# A nanobody against a WG repeat-containing protein

A tryptophan near the start of the chain marks the site considered here, a patch of strands and loops on a WG repeat-containing protein from Bacteroidales. The sequence may represent one domain of that protein.

Target: MDSTNWVFVDKEMNIISEEYEDVQPFNEGYAAVKKNNLWGYIDTTFQVKISYKYDQCSSFKNGLASFEIRGGKSLIIEGYINKKGEVVWQKEYSNWQ

Starting nanobody (VHH): QVQLVESGGGVVQAGGSLRLSCAASGSTLSSYYVAWYRQAPGNVRRLVAAISSSGSTINYEDSVRGRFTISRDNAENTVSLQMNSLKPEDTAIYYCNVLRRQGGGGAYKRSWGQGTQVTVSS

A model of the two together, with the target as the first chain:
Amino acid sequence: MDSTNWVFVDKEMNIISEEYEDVQPFNEGYAAVKKNNLWGYIDTTFQVKISYKYDQCSSFKNGLASFEIRGGKSLIIEGYINKKGEVVWQKEYSNWQ
Amino acid sequence: QVQLVESGGGVVQAGGSLRLSCAASGSTLSSYYVAWYRQAPGNVRRLVAAISSSGSTINYEDSVRGRFTISRDNAENTVSLQMNSLKPEDTAIYYCNVLRRQGGGGAYKRSWGQGTQVTVSS
């Protein structure tokens, strides 16, 4: 069985997207979708607008979405992106456990 | 999570008929979009027939239209595929598939049954 099991459908229940490992609802014209264990964002035509690179992320609200990137054992980067995928703010810290 | 069990497969001569059934446990099928897919040896799974939750929208693959009929029986919590005028090219494992809505925004989650073998001999 395939690990990807989320799809989007139209009002007539035709499958109109590829399969994703996980999804979040559309908000502000974007939906977060997960492939190969990383999140990115698609628009309402199901085109990838922000590439798959986040370990965690939120839906867009007021033009911003939060993200988290884990860089190896102890590195965590978290912050916010705009709808172009540009980082507006981020911080980096270490997790020594 | 819904569990699906297919039944009714078997071996039949070309021109014959079979009726496949998909039964669900853990949830009712009346709220789901249900489809039959088939997978011939060496090929990907392909849609055969689908029926909406209300029963009002039914789709068939061109090669089976007029020969296969999908129907639902909400009282028995089943969906069936009546297969008539069977041909050797209908030989495949037939899978029941449901789409279940999870949240808003048009996103649906798939669940698959185990499959039932249909073999049509010439």
């Amino acid at each position: 069985m395939d690990s990807t099991n989320w799809v989007f459908v139209d009002k007539e229940m035709n499958i109109i997207s590829e399969e994703y490992e996980d999804v979040q609802p559309f908000n502000e014209g974007y939906a977060a979708v997960k492939k190969n264990n990383l999140w990115g964002y698609i628009d309402t035509t199901f085109q990838v607008k922000i590439s798959y690179k986040y370990d965690q992320c939120s839906s867009f609200k007021n033009g911003l979405a939060s993200f988290e990137i884990r860089g190896g054992k102890s590195l965590i980067i978290e912050g916010y992106i705009n709808k172009k995928g540009e980082v507006v703010w981020q911080k980096e810290y270490s997790n020594w456990q | 999570q819904v569990q699906l069990v297919e039944s009714g497969g078997g071996v039949v001569q070309a021109g014959g008929s079979l009726r496949l059934s998909c039964a669900a446990s853990g949830s009712t099928l009346s709220s789901y979009y249900v489809a039959w897919y088939r997978q011939a040896p060496g090929n990907v799974r392909r849609l055969v027939a689908a029926i909406s939750s209300s029963g009002s929208t039914i789709n068939y693959e061109d090669s089976v239209r007029g020969r296969f009929t999908i129907s639902r029986d909400n009282a028995e919590n089943t969906v069936s595929l009546q297969m008539n005028s069977l041909k050797p090219e209908d030989t495949a494992i037939y899978y029941c598939n449901v789409l279940r809505r999870q949240g808003g925004g048009g996103a649906y989650k798939r669940s698959w049954g185990q499959g039932t073998q249909v073999t049509v001999s010439s």

All structures were computed rather than measured, as was every judgement of whether a replacement strengthened, weakened or preserved binding. Nanobody residues are numbered sequentially, not by an antibody convention.

At the outset, the nanobody's CDR3 loop lay alongside the target's Asn5 to Val9, joined to it by backbone hydrogen bonds, while CDR1 reached the target's Met13. Each variant was made from, and compared with, the best design so far, called the working design.

## 1. Y33D

Under Y33D, in CDR1, interaction with the target was predicted to be disfavoured. The binder's Tyr33 had rested against the target's Met13, and with aspartate no reliable complex emerged. A short, charged side chain is probably a poor partner for nonpolar methionine.

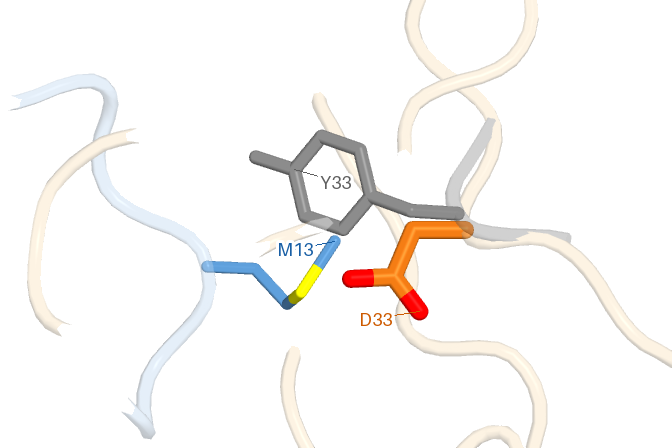
Y33D laid onto the earlier design's pose near the target's Met13, with the old side chain gray, the new one orange and target residues blue. Here and below, any dashes link polar atoms that lie close in one sampled model; only those that persist from model to model count as bonds in the text.

## 2. G104S/G106S/Y108W

The computed effect of G104S/G106S/Y108W, all in CDR3, was to weaken binding. Gly104 had grazed the target's Pro25, while Gly106 and Tyr108 had formed backbone hydrogen bonds with its Val9 and Val7. The variant could not be placed with confidence. Lost flexibility or a bulkier ring might have been responsible.

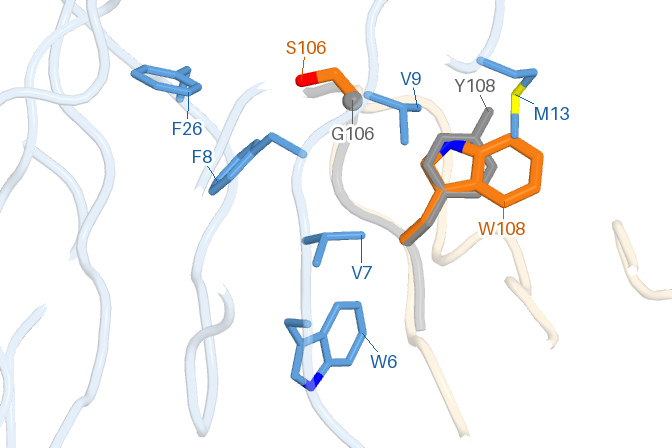
Y108W and G106S near the target's Val7, Phe8, Val9 and Met13.

## 3. Y108L

Predicted binding by the Y108L variant trailed that of the working design. The tyrosine ring had lain against the target's Val9 and Met13, and leucine gave no dependable pose. Nonpolar character alone seemed insufficient, perhaps because branched leucine cannot reproduce the ring's flat face.

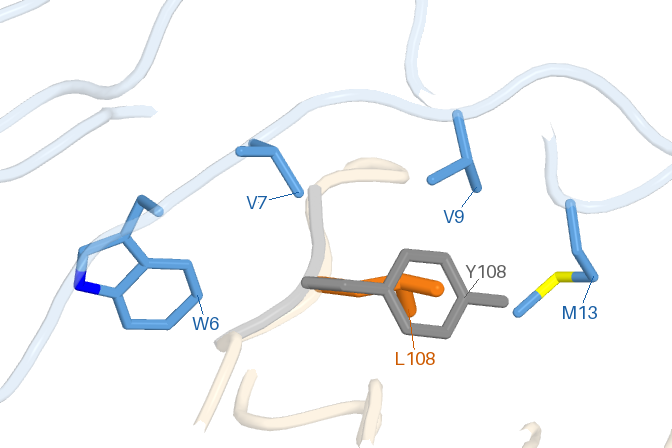
Y108L near the target's Val7, Val9 and Met13.

## 4. Y33W/G105R/G106Y

Here Y33W/G105R/G106Y lowered modelled binding. Large side chains replaced Tyr33, beside the target's Met13, and two CDR3 glycines: Gly105, which had brushed its Phe8 and Phe26, and Gly106, bonded to its Val9. No clear binding mode remained. Crowding was plausible, but could not be assigned to one replacement.

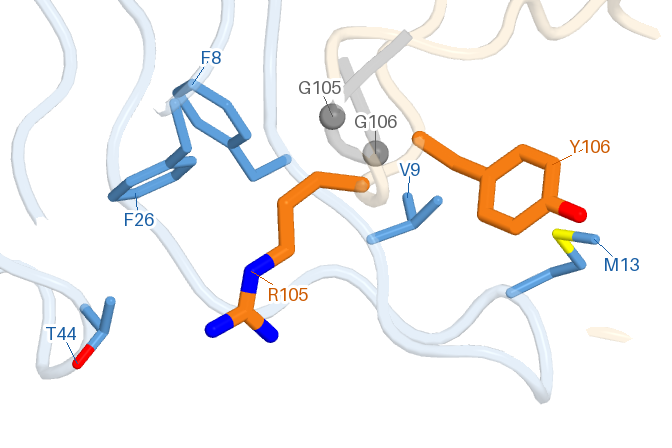
G106Y and G105R near the target's Phe8, Val9 and Phe26.

## 5. G106V

With G106V alone, the predicted interaction was disfavoured. Glycine had bonded to the target's Val9 through its backbone, and valine left the pose uncertain. Glycine permits close approach and backbone angles that branched residues resist, and this position may depend on either.

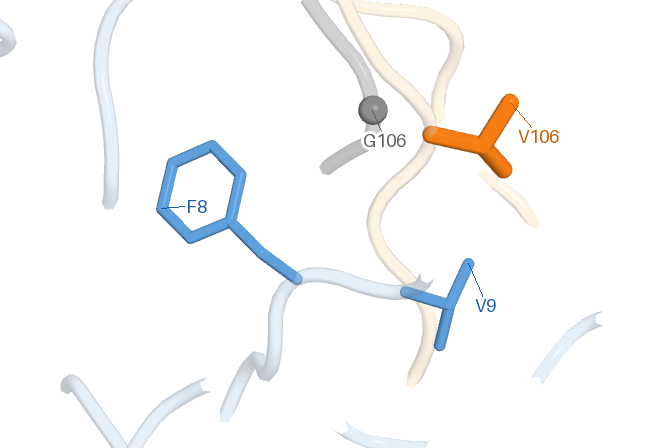
G106V beside the target's Phe8 and Val9.

## 6. Y33K/G106R/K109L

Y33K/G106R/K109L weakened computed binding. It put positive charges at the positions facing the target's Met13 and Val9, and removed CDR3's Lys109 from the target's Asn5 and Trp6. No trustworthy pose resulted. The effects were inseparable, although every variant lacking Gly106 had so far fared worse.

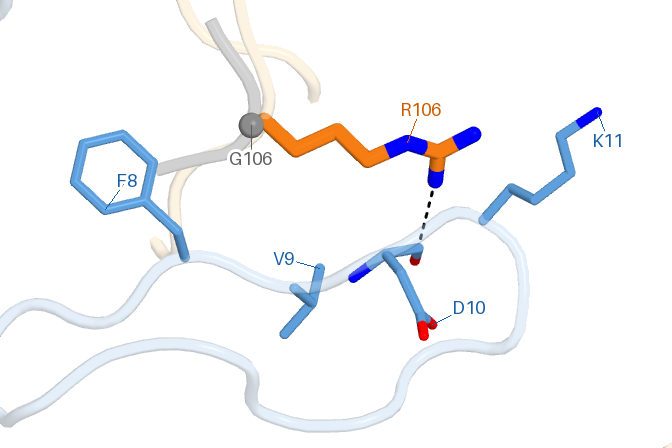
G106R near the target's Phe8, Val9, Asp10 and Lys11.

## 7. R110D

The R110D variant fell behind the working design in predicted binding. Arg110, in CDR3, had made a backbone hydrogen bond with the target's Asn5 and a salt bridge with its Glu19. Aspartate yielded no settled complex, possibly because it brought a negative charge close to that glutamate.

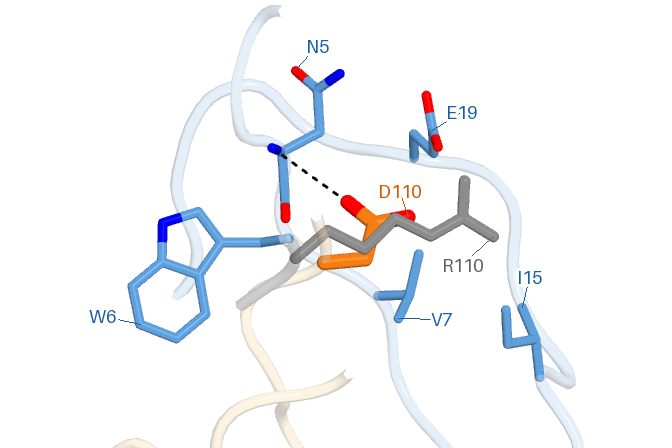
R110D near the target's Asn5, Val7 and Glu19.

## 8. R110W

Here R110W reduced predicted binding. Neither the bond to the target's Asn5 nor any contact with its Glu19 could be confirmed, since the pose was unreliable. Tryptophan is uncharged, so its rigid bulk was a likelier obstacle than repulsion.

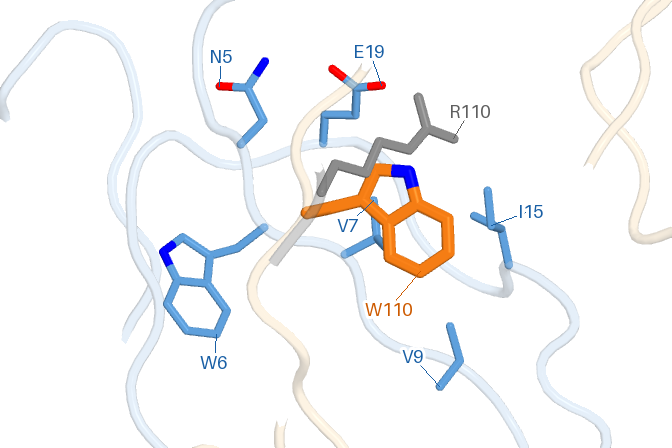
R110W near the target's Asn5, Val7, Ile15 and Glu19.

## 9. A107R

Under A107R, interaction was expected to be less favourable. The methyl group of Ala107, in CDR3, had sat against the target's Trp6 and Phe8. Arginine produced no convincing pose, suggesting that this aromatic surface accommodated a long, charged side chain poorly.

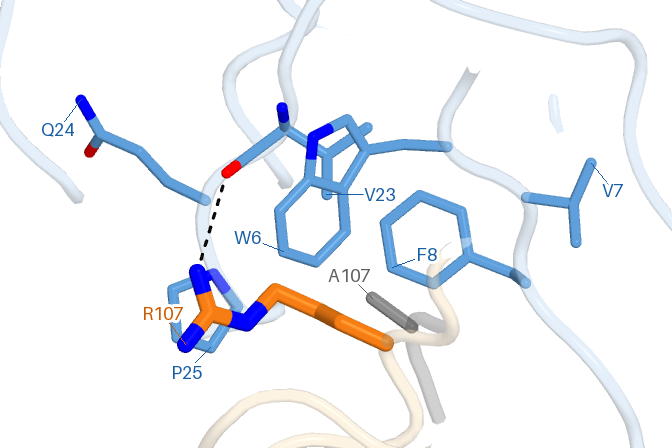
A107R near the target's Trp6, Phe8, Val23 and Pro25.

## 10. A107I

What A107I did to modelled binding was strengthen it. Isoleucine kept alanine's contacts with the target's Trp6 and Phe8 and extended to its Val23 and Pro25. Elsewhere, the binder's Leu99 gained contact with the target's Ile15. The larger hydrocarbon side chain apparently filled a nonpolar hollow that alanine had only partly occupied. This variant became the working design.

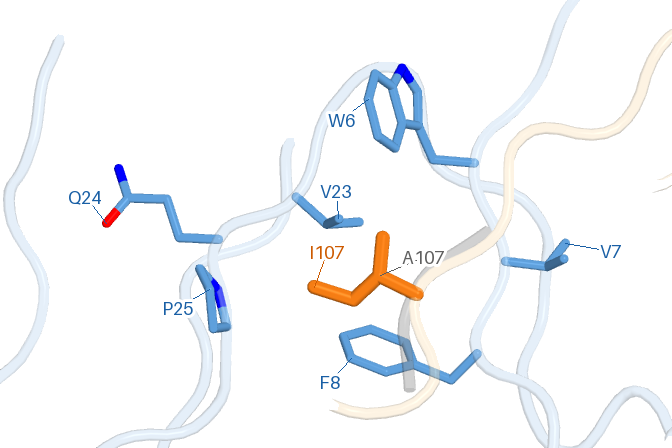
A107I among the target's Trp6, Phe8, Val23 and Pro25.

## 11. R110W with Ile107

Predicted binding by R110W, now made alongside Ile107, fell far below that of the working design. Arginine had both leaned against the target's Glu19 and paired with its charge. Tryptophan again gave no credible complex, so the extra packing at position 107 did not appear to make up for it.

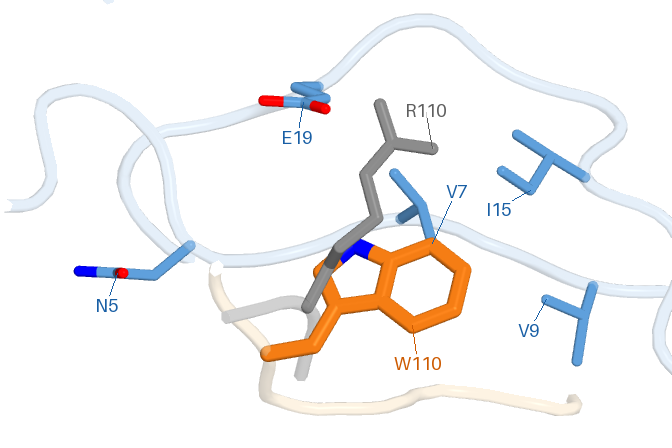
R110W near the target's Asn5, Val7, Val9 and Glu19.

## 12. Y33I/Q102R/K109R

Here Y33I/Q102R/K109R raised predicted binding greatly, and the variant became the working design. Ile33 preserved the contact with the target's Met13, which the binder's Thr57 now also reached and its Tyr108 gave up. In CDR3, Arg102 touched the target's Trp6, as glutamine had, and added a salt bridge to Asp22 and a hydrogen bond to the Val23 backbone. Arg109 lay against the target's Asn5 and Trp6, where lysine had most recently met Thr4 and Trp6.

Isoleucine suits a methionine neighbour, and arginine's flat end can lie along an aromatic ring, but this variant could not apportion the credit.

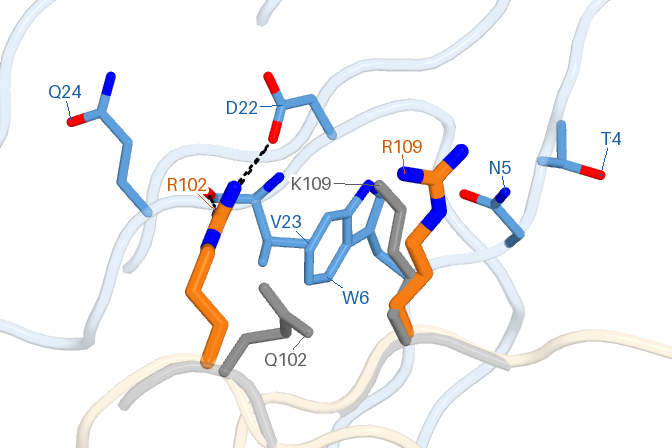
Q102R and K109R near the target's Asn5, Trp6, Asp22 and Val23.

## 13. R110T

Under R110T, the computed interaction was favoured. Threonine gave up the salt bridge but kept the backbone bond to the target's Asn5, and fitted against Asn5, Val7 and Glu19. The binder's framework Trp112 now hydrogen-bonded to that glutamate, and its Ala50 reached the target's Met13. A compact, branched side chain, well suited to a strand, apparently offered more than the charge pair had. The replacement was carried forward.

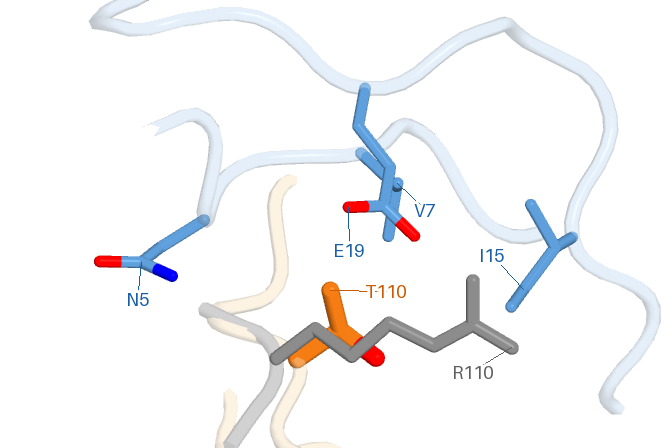
R110T near the target's Asn5, Val7 and Glu19.

## 14. S52G

The predicted effect of S52G, in CDR2, was weaker binding. Serine had only skimmed the target's Met13, and glycine made no lasting contact. The binder's Tyr37 gained contacts with the target's Met13 backbone and Ile15, and its Leu47 with Met13. Meanwhile, Thr57 lost the target's Met13, and Leu99 its Val9 and Ile15. Serine's own contact hardly explained the result, though it may have helped hold CDR2 in place.

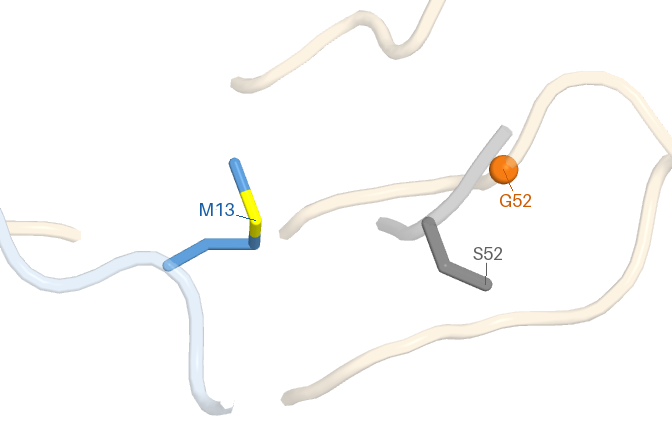
S52G near the target's Met13.

## 15. R109P

Modelled binding by the R109P variant trailed the working design by a wide margin. Arginine had rested on the target's Trp6, between binder residues whose backbones bonded to the target. No reliable pose was found with proline, which lacks an amide hydrogen and restricts the backbone. It probably disrupted this pairing as well as removing the long side chain.

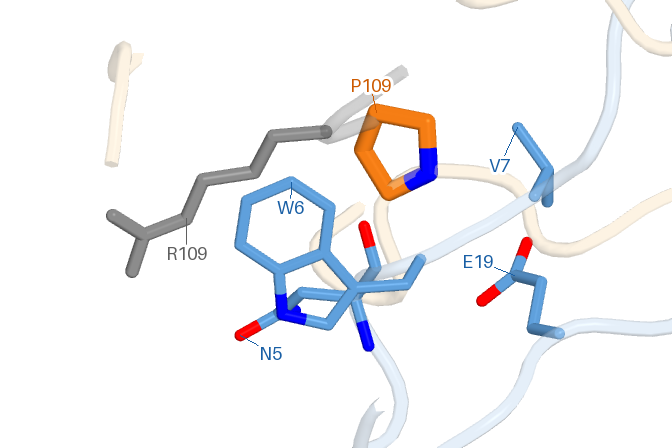
R109P laid onto the earlier design's pose near the target's Asn5, Trp6 and Val7.

## 16. S52D/L99V/T110S

Here S52D/L99V/T110S lowered computed binding sharply. Asp52 still only grazed the target's Met13, and Val99, in CDR3, retained leucine's contacts with Val9 and Ile15. Ser110 kept the backbone bond and the contact with the target's Val7, but no longer nestled against Asn5 or Glu19. The binder's Arg102 lost its polar links, while its Tyr37 gained contact with the target's Ile15. Thinner packing or a charge near methionine could have contributed, but no replacement was isolated.

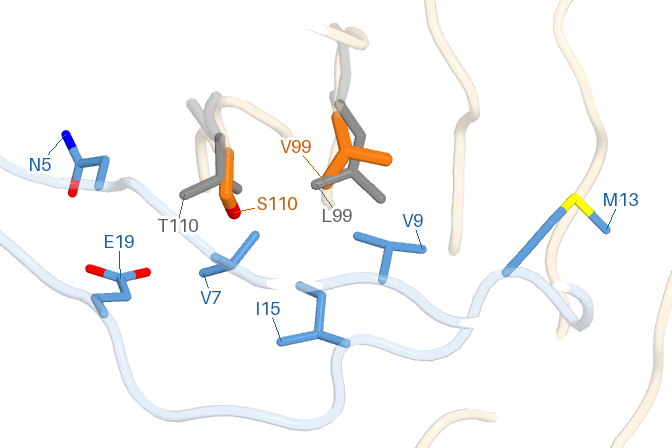
T110S and L99V near the target's Asn5, Val7, Val9, Ile15 and Glu19.

## 17. L99I/Y108E/T110V

Under L99I/Y108E/T110V, interaction was predicted to be strongly disfavoured. Leu99 and Tyr108 had both covered the target's Val9, and Thr110 had adjoined its Glu19. The variant had no well-defined pose. Exchanging a ring for a charge on a nonpolar surface was the most drastic step, but the altered branching at 99 or the lost hydroxyl at 110 might also have mattered.

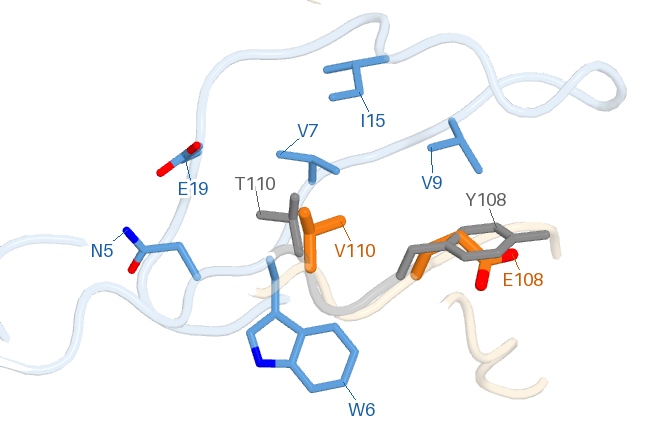
T110V and Y108E near the target's Asn5, Val7, Val9 and Glu19.

## 18. R102Q

R102Q left predicted binding about as it was, and the working design kept arginine. Glutamine still touched the target's Trp6 but lacked the salt bridge to Asp22 and the bond to Val23. Those links therefore seemed to add little, perhaps because water competes for such groups. By inference, the gain in variant 12 owed more to Y33I, K109R or both.

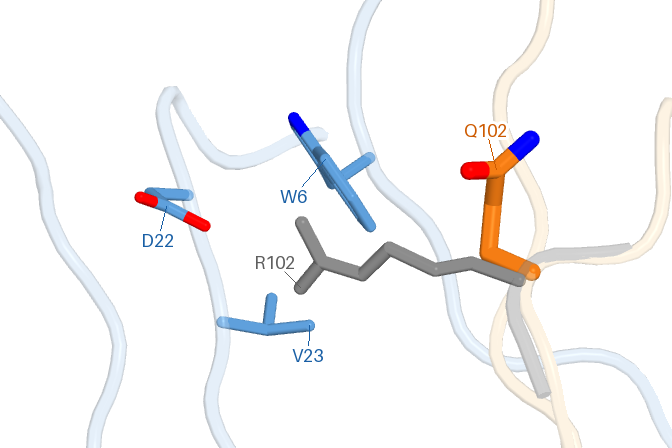
R102Q near the target's Trp6, Asp22 and Val23.

## 19. I107N

Predicted binding by the I107N variant was far poorer than that of the working design. Asparagine still reached the target's Phe8 and Val23 but lost Trp6 and Pro25. Although similar to isoleucine in size, it placed a polar amide in a hydrophobic hollow, where shedding water probably went unrewarded.

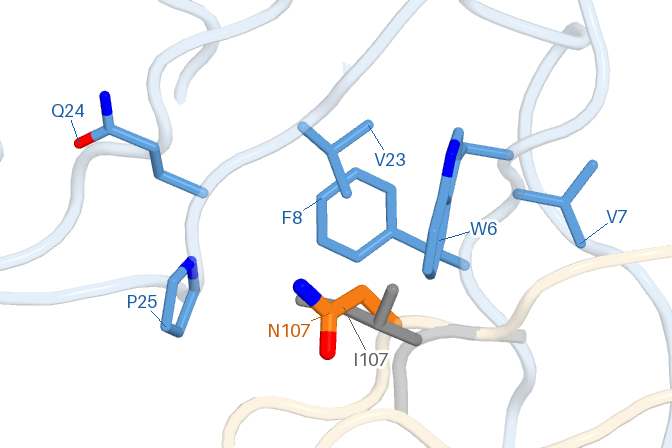
I107N among the target's Trp6, Phe8, Val23 and Pro25.

## What the target favoured

The best design was variant 13, carrying Y33I/Q102R/A107I/K109R/R110T. Its interface was modelled with confidence, and its predicted binding far surpassed that of the starting nanobody.

Final sequence: QVQLVESGGGVVQAGGSLRLSCAASGSTLSSYIVAWYRQAPGNVRRLVAAISSSGSTINYEDSVRGRFTISRDNAENTVSLQMNSLKPEDTAIYYCNVLRRRGGGGIYRTSWGQGTQVTVSS

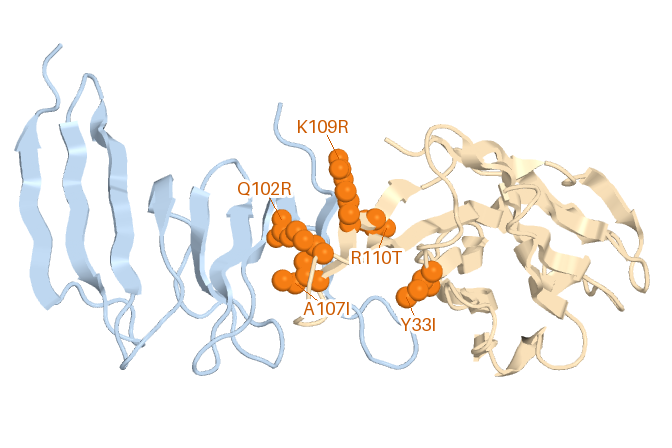
The whole final complex, with the target pale blue, the binder pale orange and side chains that differ from the start as orange spheres.

The predictions favoured a CDR3 whose backbone paired with the target's Val9, Val7 and Asn5 through binder positions 106, 108 and 110. Along that stretch, they preferred glycine at 106, tyrosine at 108 and compact threonine at 110. Between these, position 107 called for a branched hydrophobic side chain, isoleucine, against the target's Trp6, Phe8, Val23 and Pro25. A long side chain at 109, arginine in the best design, lay against Trp6.

Nearby, the target's Met13 was met by the binder's Ile33, Ala50 and Thr57, and its Val9 and Ile15 by Leu99. Serine was preferable to glycine at 52, while either arginine or glutamine served at 102.

The predictions argued against aspartate at 33, replacing Gly106, polar or charged residues at 107, leucine at 108, proline at 109, and aspartate or tryptophan at 110. Overall, they favoured backbone pairing and close nonpolar fit over salt bridges.